Mutations in a minibinder designed against a HIRAN domain protein

The target was a HIRAN domain-containing protein from Macrococcus bohemicus.

Target sequence: MEGNIVTYVAYTNKHSENFDASINEHAKTYKRKKYDGKSKKQILSLLEDYTKIYRYNAIRTIQVKFELEPENEYDENAVRVLFRKRVIGYVPKEHSKMVHDLIRDNKNVKGTLVFSDAYYMTLDDYEELIEEKGDYYHTELYICVE

Starting binder sequence: SKRKIIEIPIVFEDEETDEQEAHEITIEVEEEDANNVEVLKKKVKEGVRELKKEGKIKKGTKAVDIGPDFSFRIQQKLVEAVNEVLKE

A model of the two together, with the target as the first chain:
């Protein structure tokens, strides 16, 4: 049964240069401020309740495309996920065959991406504010066929 | 019923240069219509026609994104509606 898929983008950590570039372009186009323009004081207040405050948090976009990758060594049904024309990862293996077959059959497969940046602010061991880059991006990927 | 004013950024992409630019439209809807796809399409089309009349949308561009508080299906349908207007 073909329907809507709610999933994530796999292997984003291996595409961080691309993802960062697309995030920076998105933020420039939308004139989004890092941390929503919050001051250090406001961020410190938030860190009383949260461990990490992401530079861009839960951003939605439909600038998502899919490409087949039949030469993939690990999965001949691999489907690349592109955000603003850059590969940022893959459709997870549990969904890859179904999405692959839909694209192969020339169905209109659309995606919506919700992401948070890998950069965040947190407190170090001395309770001083620092900025770090995490190992991966939090993503939600909504896939639908029209 | 109460009316709601929604500011909607729409991202346009120049098909030759790939440059993107956001422009905002403002629509007014009844609260019960805030998730009504057909009402939203009509209001968004009207707003985009105004942007065209004001000369704010270059020829040879397409809509590639729309934000921010719509469900993903509504976002997709609204972008399609904008592109219908751009082809007029």
């Amino acid at each position: 049964m073909e329907g809507n898929i709610v999933t994530y983008v796999a292997y984003t950590n291996k595409h961080s240069e691309n993802f960062d570039a697309s995030i920076n372009e998105h933020a420039k186009t939308y004139k989004r401020k890092k941390y929503d323009g919050k001051s250090k004081k406001q961020i410190l207040s938030l860190l009383e309740d949260y461990t990490k405050i992401y530079r861009y948090n839960a951003i939605r976009t439909i600038q998502v495309k899919f490409e087949l990758e039949p030469e993939n060594e690990y999965d001949e049904n691999a489907v690349r996920v592109l955000f603003r024309k850059r590969v940022i990862g893959y459709v997870p293996k549990e969904h890859s065959k179904m999405v692959h077959d839909l694209i192969r059959d020339n169905k209109n497969v659309k995606g919506t991406l919700v992401f948070s940046d890998a950069y965040y602010m947190t407190l170090d061991d001395y309770e001083e504010l620092i900025e770090e880059k995490g190992d991966y991006y939090h993503t939600e990927l909504y896939i639908c066929v029209e | 019923s109460k009316r709601k004013i929604i500011e909607i950024p729409i991202v346009f992409e120049d098909e030759e240069t790939d440059e993107q630019e956001a422009h905002e439209i403002t629509i007014e809807v009844e609260e019960e219509d805030a998730n009504n796809v057909e009402v939203l399409k009509k209001k968004v089309k009207e707003g985009v026609r105004e942007l065209k009349k004001e000369g704010k949308i270059k020829k040879g561009t397409k809509a590639v994104d729309i934000g921010p508080d719509f469900s993903f299906r509504i976002q997709q349908k609204l972008v399609e509606a904008v592109n219908e207007v751009l082809k007029e």

All structures and effects on binding described here are computational predictions, and none has been tested by experiment.

The first mutant, D65N, ranked far worse than the starting design, which served as the template (the best design so far). Binder D65, on the third strand, had formed hydrogen bonds with target Y30 and T61 and with the backbone of I62, while packing against T61, I62 and Q63. With asparagine there, the complex could not be modeled reliably. Asparagine is nearly the same size as aspartate, but it lacks the charge and replaces an accepting oxygen with a donating amide group. The site therefore probably depended on the carboxylate itself. The template was unchanged.

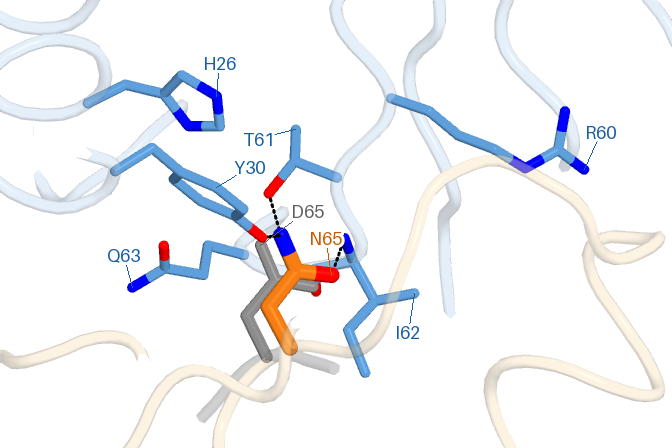
Binder mutation D65N, with the old side chain in gray, the new one in orange and target residues, including Y30, T61, I62 and Q63, in blue. Here and below, any dashes link polar atoms that lie close in one sampled model; the text goes by what most predictions agree on, which may be fewer bonds.

D69E was predicted to be tolerated, ranking about level with the template. Neither the aspartate nor the longer glutamate made a consistent contact with the target from this binder loop. An exchange that preserved the charge apparently had little to disturb, and it was not carried forward.

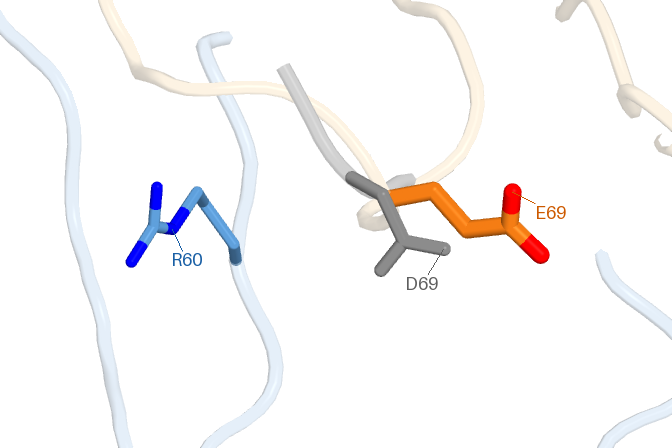
Binder mutation D69E, shown with target R60.

The combination of Q20Y, D65E and P68I ranked worse. On the binder's second strand, Y20 gave up the glutamine's hydrogen bonds to target Q63 and R84 and lay against E25, T29 and R84 instead. Binder E65 kept the aspartate's contacts and added a hydrogen bond to target H26. In the loop, where P68 had only grazed target R60, I68 packed against target Y30 and bonded to R60 through its backbone. Elsewhere, binder Q76 lost its hydrogen bond to the backbone of target G111, and binder V79 left target I62. The new contacts may have come at the cost of seating the binder's second helix, but no single mutation could be blamed. All three were discarded.

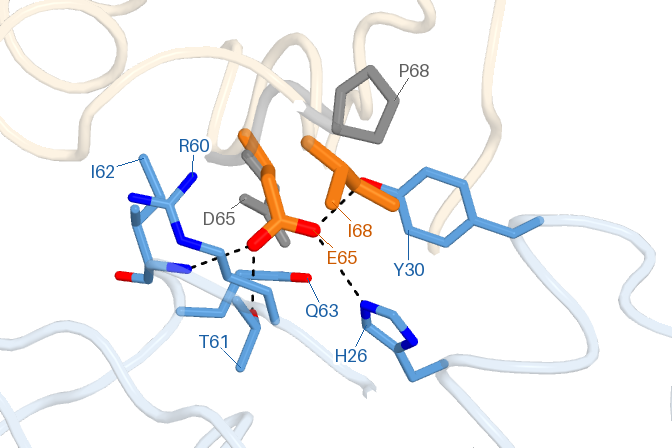
Binder mutations D65E and P68I, shown with target H26, Y30, R60, T61, I62 and Q63.

F72Q was expected to hurt binding. Binder F72, in the second helix, rested on target T112 and Y142, and the glutamine touched the same residues. The difference presumably lay in the character of the contact, since a flexible polar amide is a poorer partner than a nonpolar side chain for a tyrosine ring and a threonine methyl group. The template kept F72.

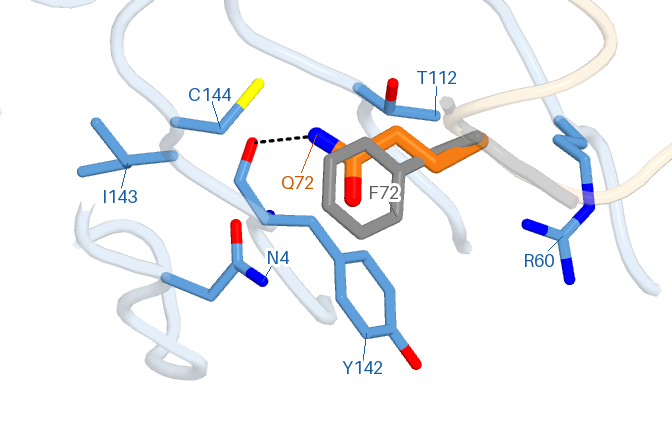
Binder mutation F72Q, shown with target T112, Y142 and nearby residues.

Together, P9V and P68E left the ranking essentially unchanged. On the binder's first strand, P9 had packed against target Y30, which the valine scarcely reached. In the loop, E68 went beyond the proline's slight contact with target R60: it packed on target Y30, formed a salt bridge with R32 and made a backbone hydrogen bond to R60. A loss at one position may have offset a gain at the other, or both may have mattered little. Neither was retained.

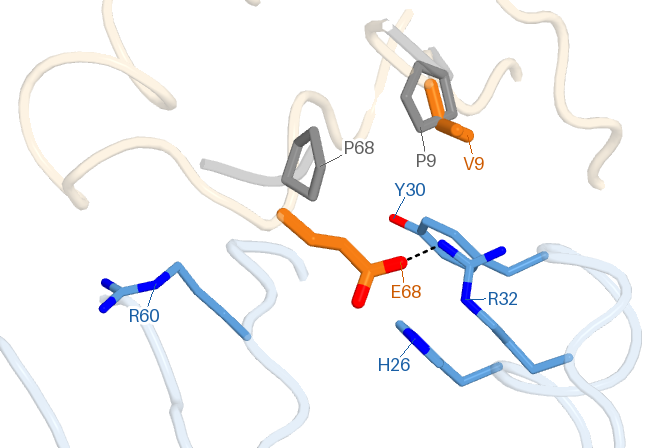
Binder mutations P68E and P9V, shown with target H26, Y30, R32 and R60.

The mutant carrying R73L and Q76H, both in the second helix, was predicted to be advantageous. Binder R73 had formed a hydrogen bond with target N4, whereas L73 packed against target M1 and C144, whose sulfur-containing side chains suit a leucine. Binder H76 preserved the glutamine's packing on target I62 and K110 and its hydrogen bond to the G111 backbone, and it added a hydrogen bond to T112. An imidazole offers both a flat packing face and polar nitrogens, which fits such a mixed surface. Either mutation could have supplied the benefit, and the double mutant became the template.

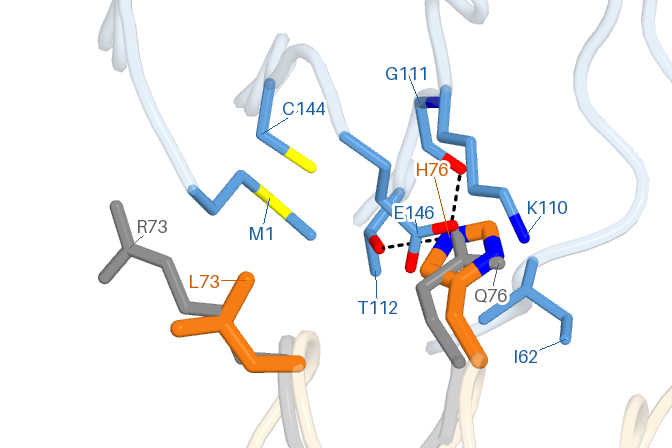
Binder mutations Q76H and R73L, shown with target M1, I62, K110, G111, T112 and C144.

E13Y, D65H and I66V in combination ranked far worse and yielded no dependable model of the complex. In the template, binder E13 on the first strand formed a salt bridge with target K85, binder D65 bonded to target Y30, T61 and the I62 backbone, and binder I66 only brushed target Y30. The mutant thus removed acidic groups from separate parts of the interface. Given the result for D65N, loss of the carboxylate at position 65 was a plausible cause, although the other mutations may have contributed. The template stayed as it was.

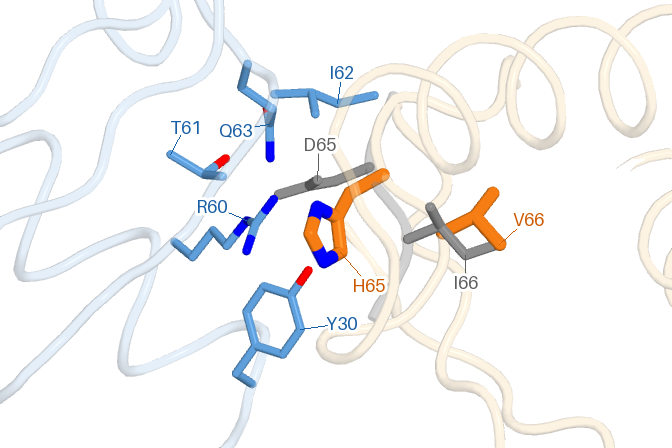
Binder mutations D65H and I66V, laid onto the template's pose, with target Y30, R60, T61, I62 and Q63.

The triple mutant D18N, F72P and V79N ranked better. On the binder's second strand, N18 replaced the aspartate's salt bridge to target K85 with a hydrogen bond. In the second helix, P72 retained the phenylalanine's packing on target T112 and Y142, lost C144 and gained R60, while N79 lay against target I62 as the valine had. Unlike the glutamine tried earlier at position 72, proline is nonpolar and rigid, and it is often well accommodated near the start of a helix. That may have helped, but the individual effects were not separated. All three mutations entered the template.

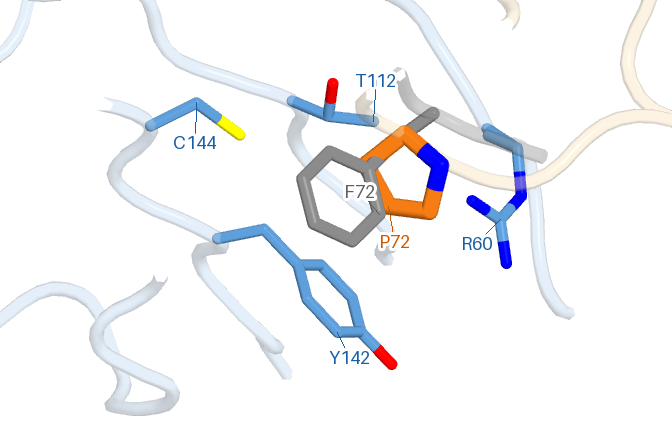
Binder mutation F72P, shown with target R60, T112, Y142 and C144.

Q75L alone was expected to help binding. In the second helix, binder Q75 had packed on target R60 and I62 and formed a hydrogen bond with R60. Leucine kept the packing without the bond. Binder D69 also gained a salt bridge with target R60, and binder Q20 stopped packing on target R84. A hydrocarbon side chain probably matched the isoleucine and the aliphatic stem of the arginine better, while leaving the arginine's charged tip available to D69. This mutant became the template.

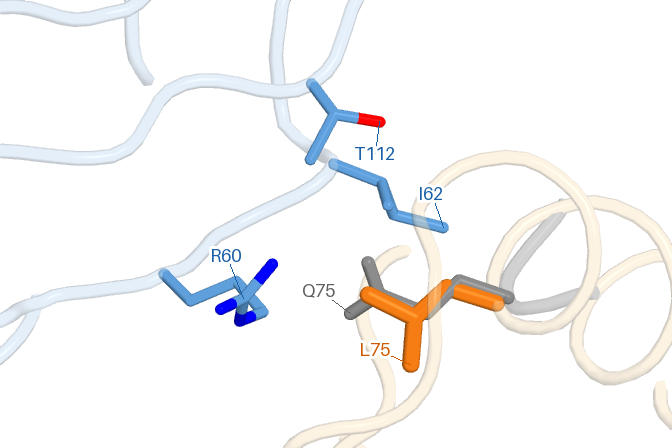
Binder mutation Q75L, shown with target R60, I62 and T112.

G67T was predicted to be neutral. The glycine, in the binder loop after the third strand, had made only marginal contact with target Y30, and the threonine packed against that residue. Any benefit may have been small or canceled by the tighter backbone preferences of a branched side chain. Glycine was kept.

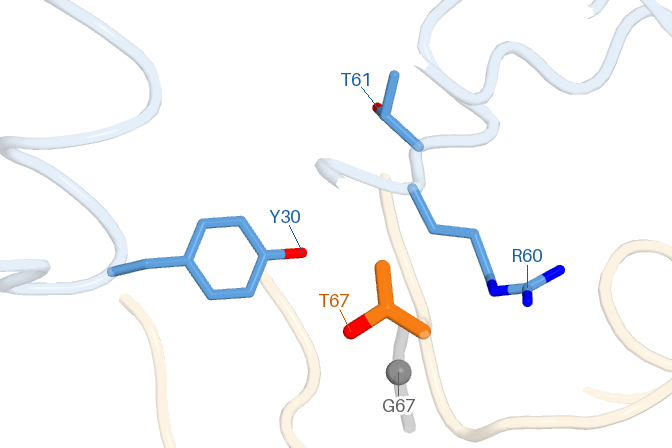
Binder mutation G67T, shown with target Y30, R60 and T61.

Tried again on the current template, D69E once more ranked about the same. This time it removed the loop aspartate's salt bridge with target R60, and the glutamate found no stable partner. Binder D65 gained packing on target Y30, binder F70 gained a backbone hydrogen bond to target R60, and binder P72 exchanged its packing on target T112 for a backbone hydrogen bond. Binder E13 and N18 both lost their bonds to target K85. These polar contacts thus appeared dispensable or replaceable, and the mutation was not adopted.

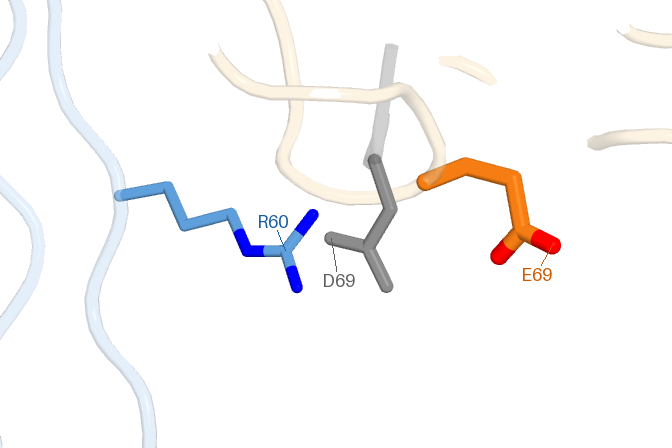
Binder mutation D69E in the later template, shown with target R60.

Pairing V11H with D69E was predicted to be severely damaging. Because D69E alone had been tolerated on this template, with the same loss of its salt bridge, V11H was the likely cause. On the binder's first strand, the histidine still packed against target T29 and Y30 as the valine had. However, binder D65 lost its hydrogen bond to target Y30 and gained one to Q63. The larger, more polar ring probably fitted poorly against the target helix and disturbed the neighboring aspartate. The mutant was discarded.

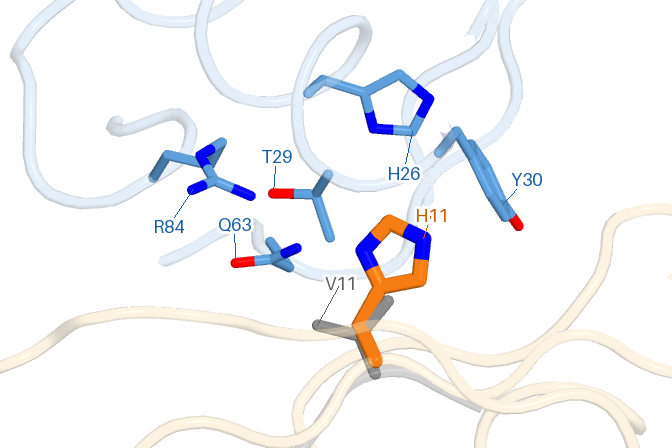
Binder mutation V11H, shown with target H26, T29, Y30, Q63 and R84.

P68F ranked better and was taken into the template. The contacts did not explain the gain, because the phenylalanine, like the proline, hardly touched target R60. An effect on the conformation of the binder loop was possible but not established.

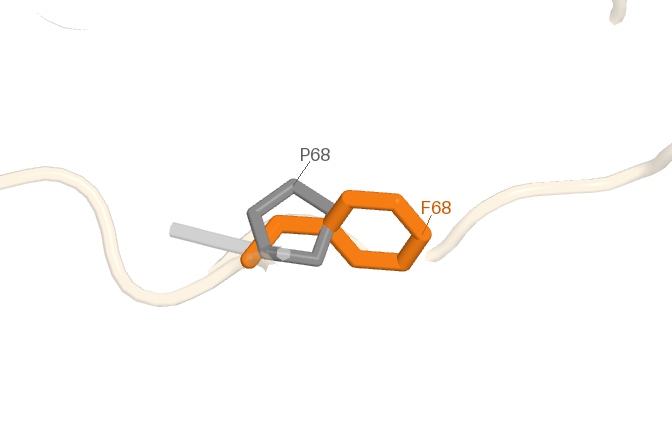
Binder mutation P68F, with no target residue close enough to be drawn.

E80D was expected neither to help nor to hurt. In the template, binder E80 in the second helix formed a salt bridge with target K110 but also lay near the like charge of target E146. The shorter aspartate lost the salt bridge and remained near E146. That bridge therefore seemed to contribute little, and the template retained E80.

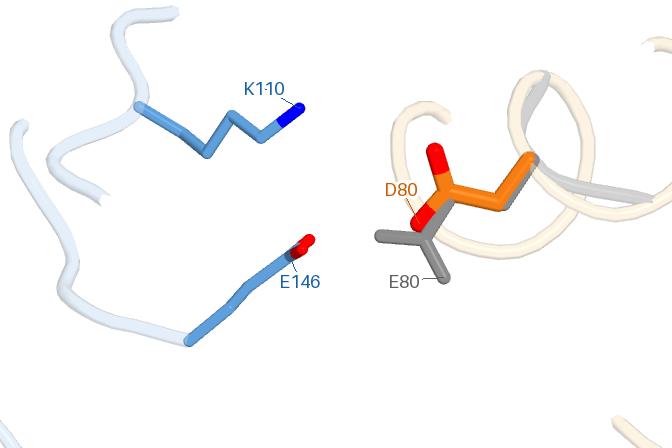
Binder mutation E80D, shown with target K110 and E146.

F68S was predicted to be tolerated, with a rank close to that of the template. Serine in this binder loop made the same faint contact with target R60 as phenylalanine. The earlier gain at position 68 thus seemed unlikely to depend on the aromatic ring. F68 remained in the template.

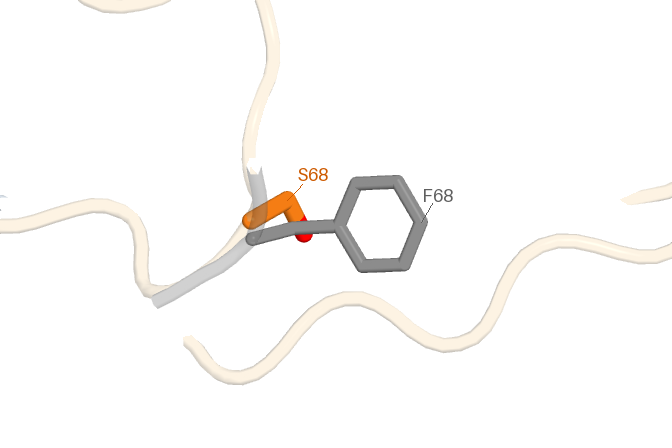
Binder mutation F68S, with no target residue near enough to appear.

V11T ranked worse. Threonine resembles valine in shape but carries a hydroxyl in place of a methyl group. Binder T11 formed a hydrogen bond with target Y30 instead of packing on T29 and Y30, while binder D65 lost its own bond to Y30 and gained packing on target I62. Histidine at position 11 had been accompanied by loss of the same D65 bond. Both results suggested that a compact nonpolar side chain here covered the target helix and left Y30 free to pair with the aspartate. Valine was kept.

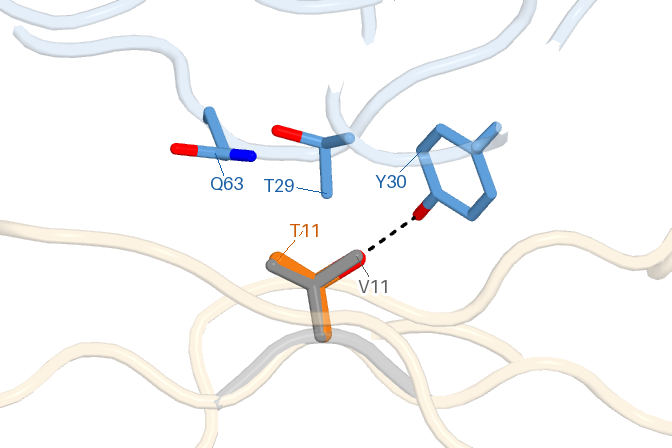
Binder mutation V11T, shown with target T29, Y30 and Q63.

I66D with F70Y ranked far worse. On the binder's third strand, D66 made a backbone hydrogen bond to target Y30, which the isoleucine had barely reached. In the loop, Y70 was as marginal to target R60 as the phenylalanine had been. Binder D65 gained packing on target I62, binder L73 gained packing on target N4, and binder P72 added a backbone hydrogen bond to target T112. These gains did not account for the decline. The original hydrophobic residues may have supported the binder's own fold, which a charge or an added hydroxyl could have upset. Neither mutation was kept.

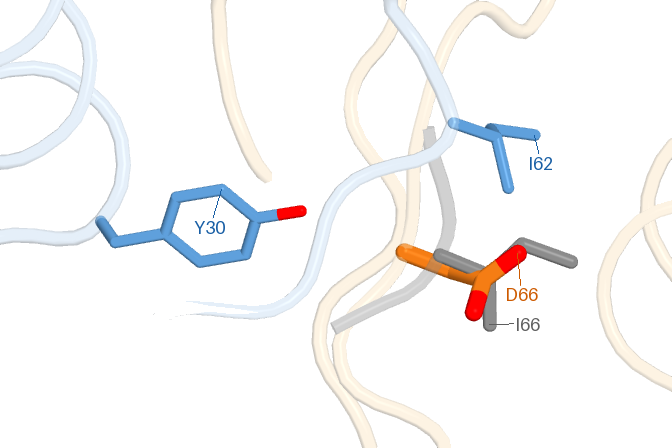
Binder mutation I66D, shown with target Y30 and I62.

The best design overall was the template established by P68F, carrying D18N, P68F, F72P, R73L, Q75L, Q76H and V79N. It ranked far better than the starting design, and its interface was predicted with confidence.

Final binder sequence: SKRKIIEIPIVFEDEETNEQEAHEITIEVEEEDANNVEVLKKKVKEGVRELKKEGKIKKGTKAVDIGFDFSPLILHKLNEAVNEVLKE

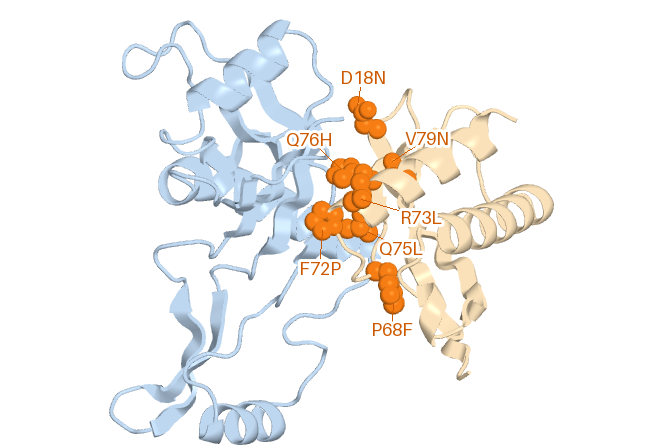
The final complex, with the target in pale blue, the binder in pale orange and the side chains that differ from the start as orange spheres.

For this target, the predictions favored an aspartate at binder position 65, bonded to target Y30, T61 and the I62 backbone, with a small nonpolar residue at position 11 covering target T29 and Y30. Along the binder's second helix, they favored a nonpolar residue at 72 against target T112 and Y142, and leucine at 75 against target R60 and I62. Histidine at 76, reaching target G111 and T112, was favored together with leucine at 73. Binder Q20 supplied hydrogen bonds to target Q63 and R84, although its contribution was never isolated.

The salt bridges to target R60, K85 and K110 appeared less important, and binder positions 67, 68, 69 and 80 accepted substitutions. The predictions argued against removing the carboxylate at binder position 65, placing polar side chains at 11 or glutamine at 72, and making the hydrophobic residues at 66 and 70 more polar together.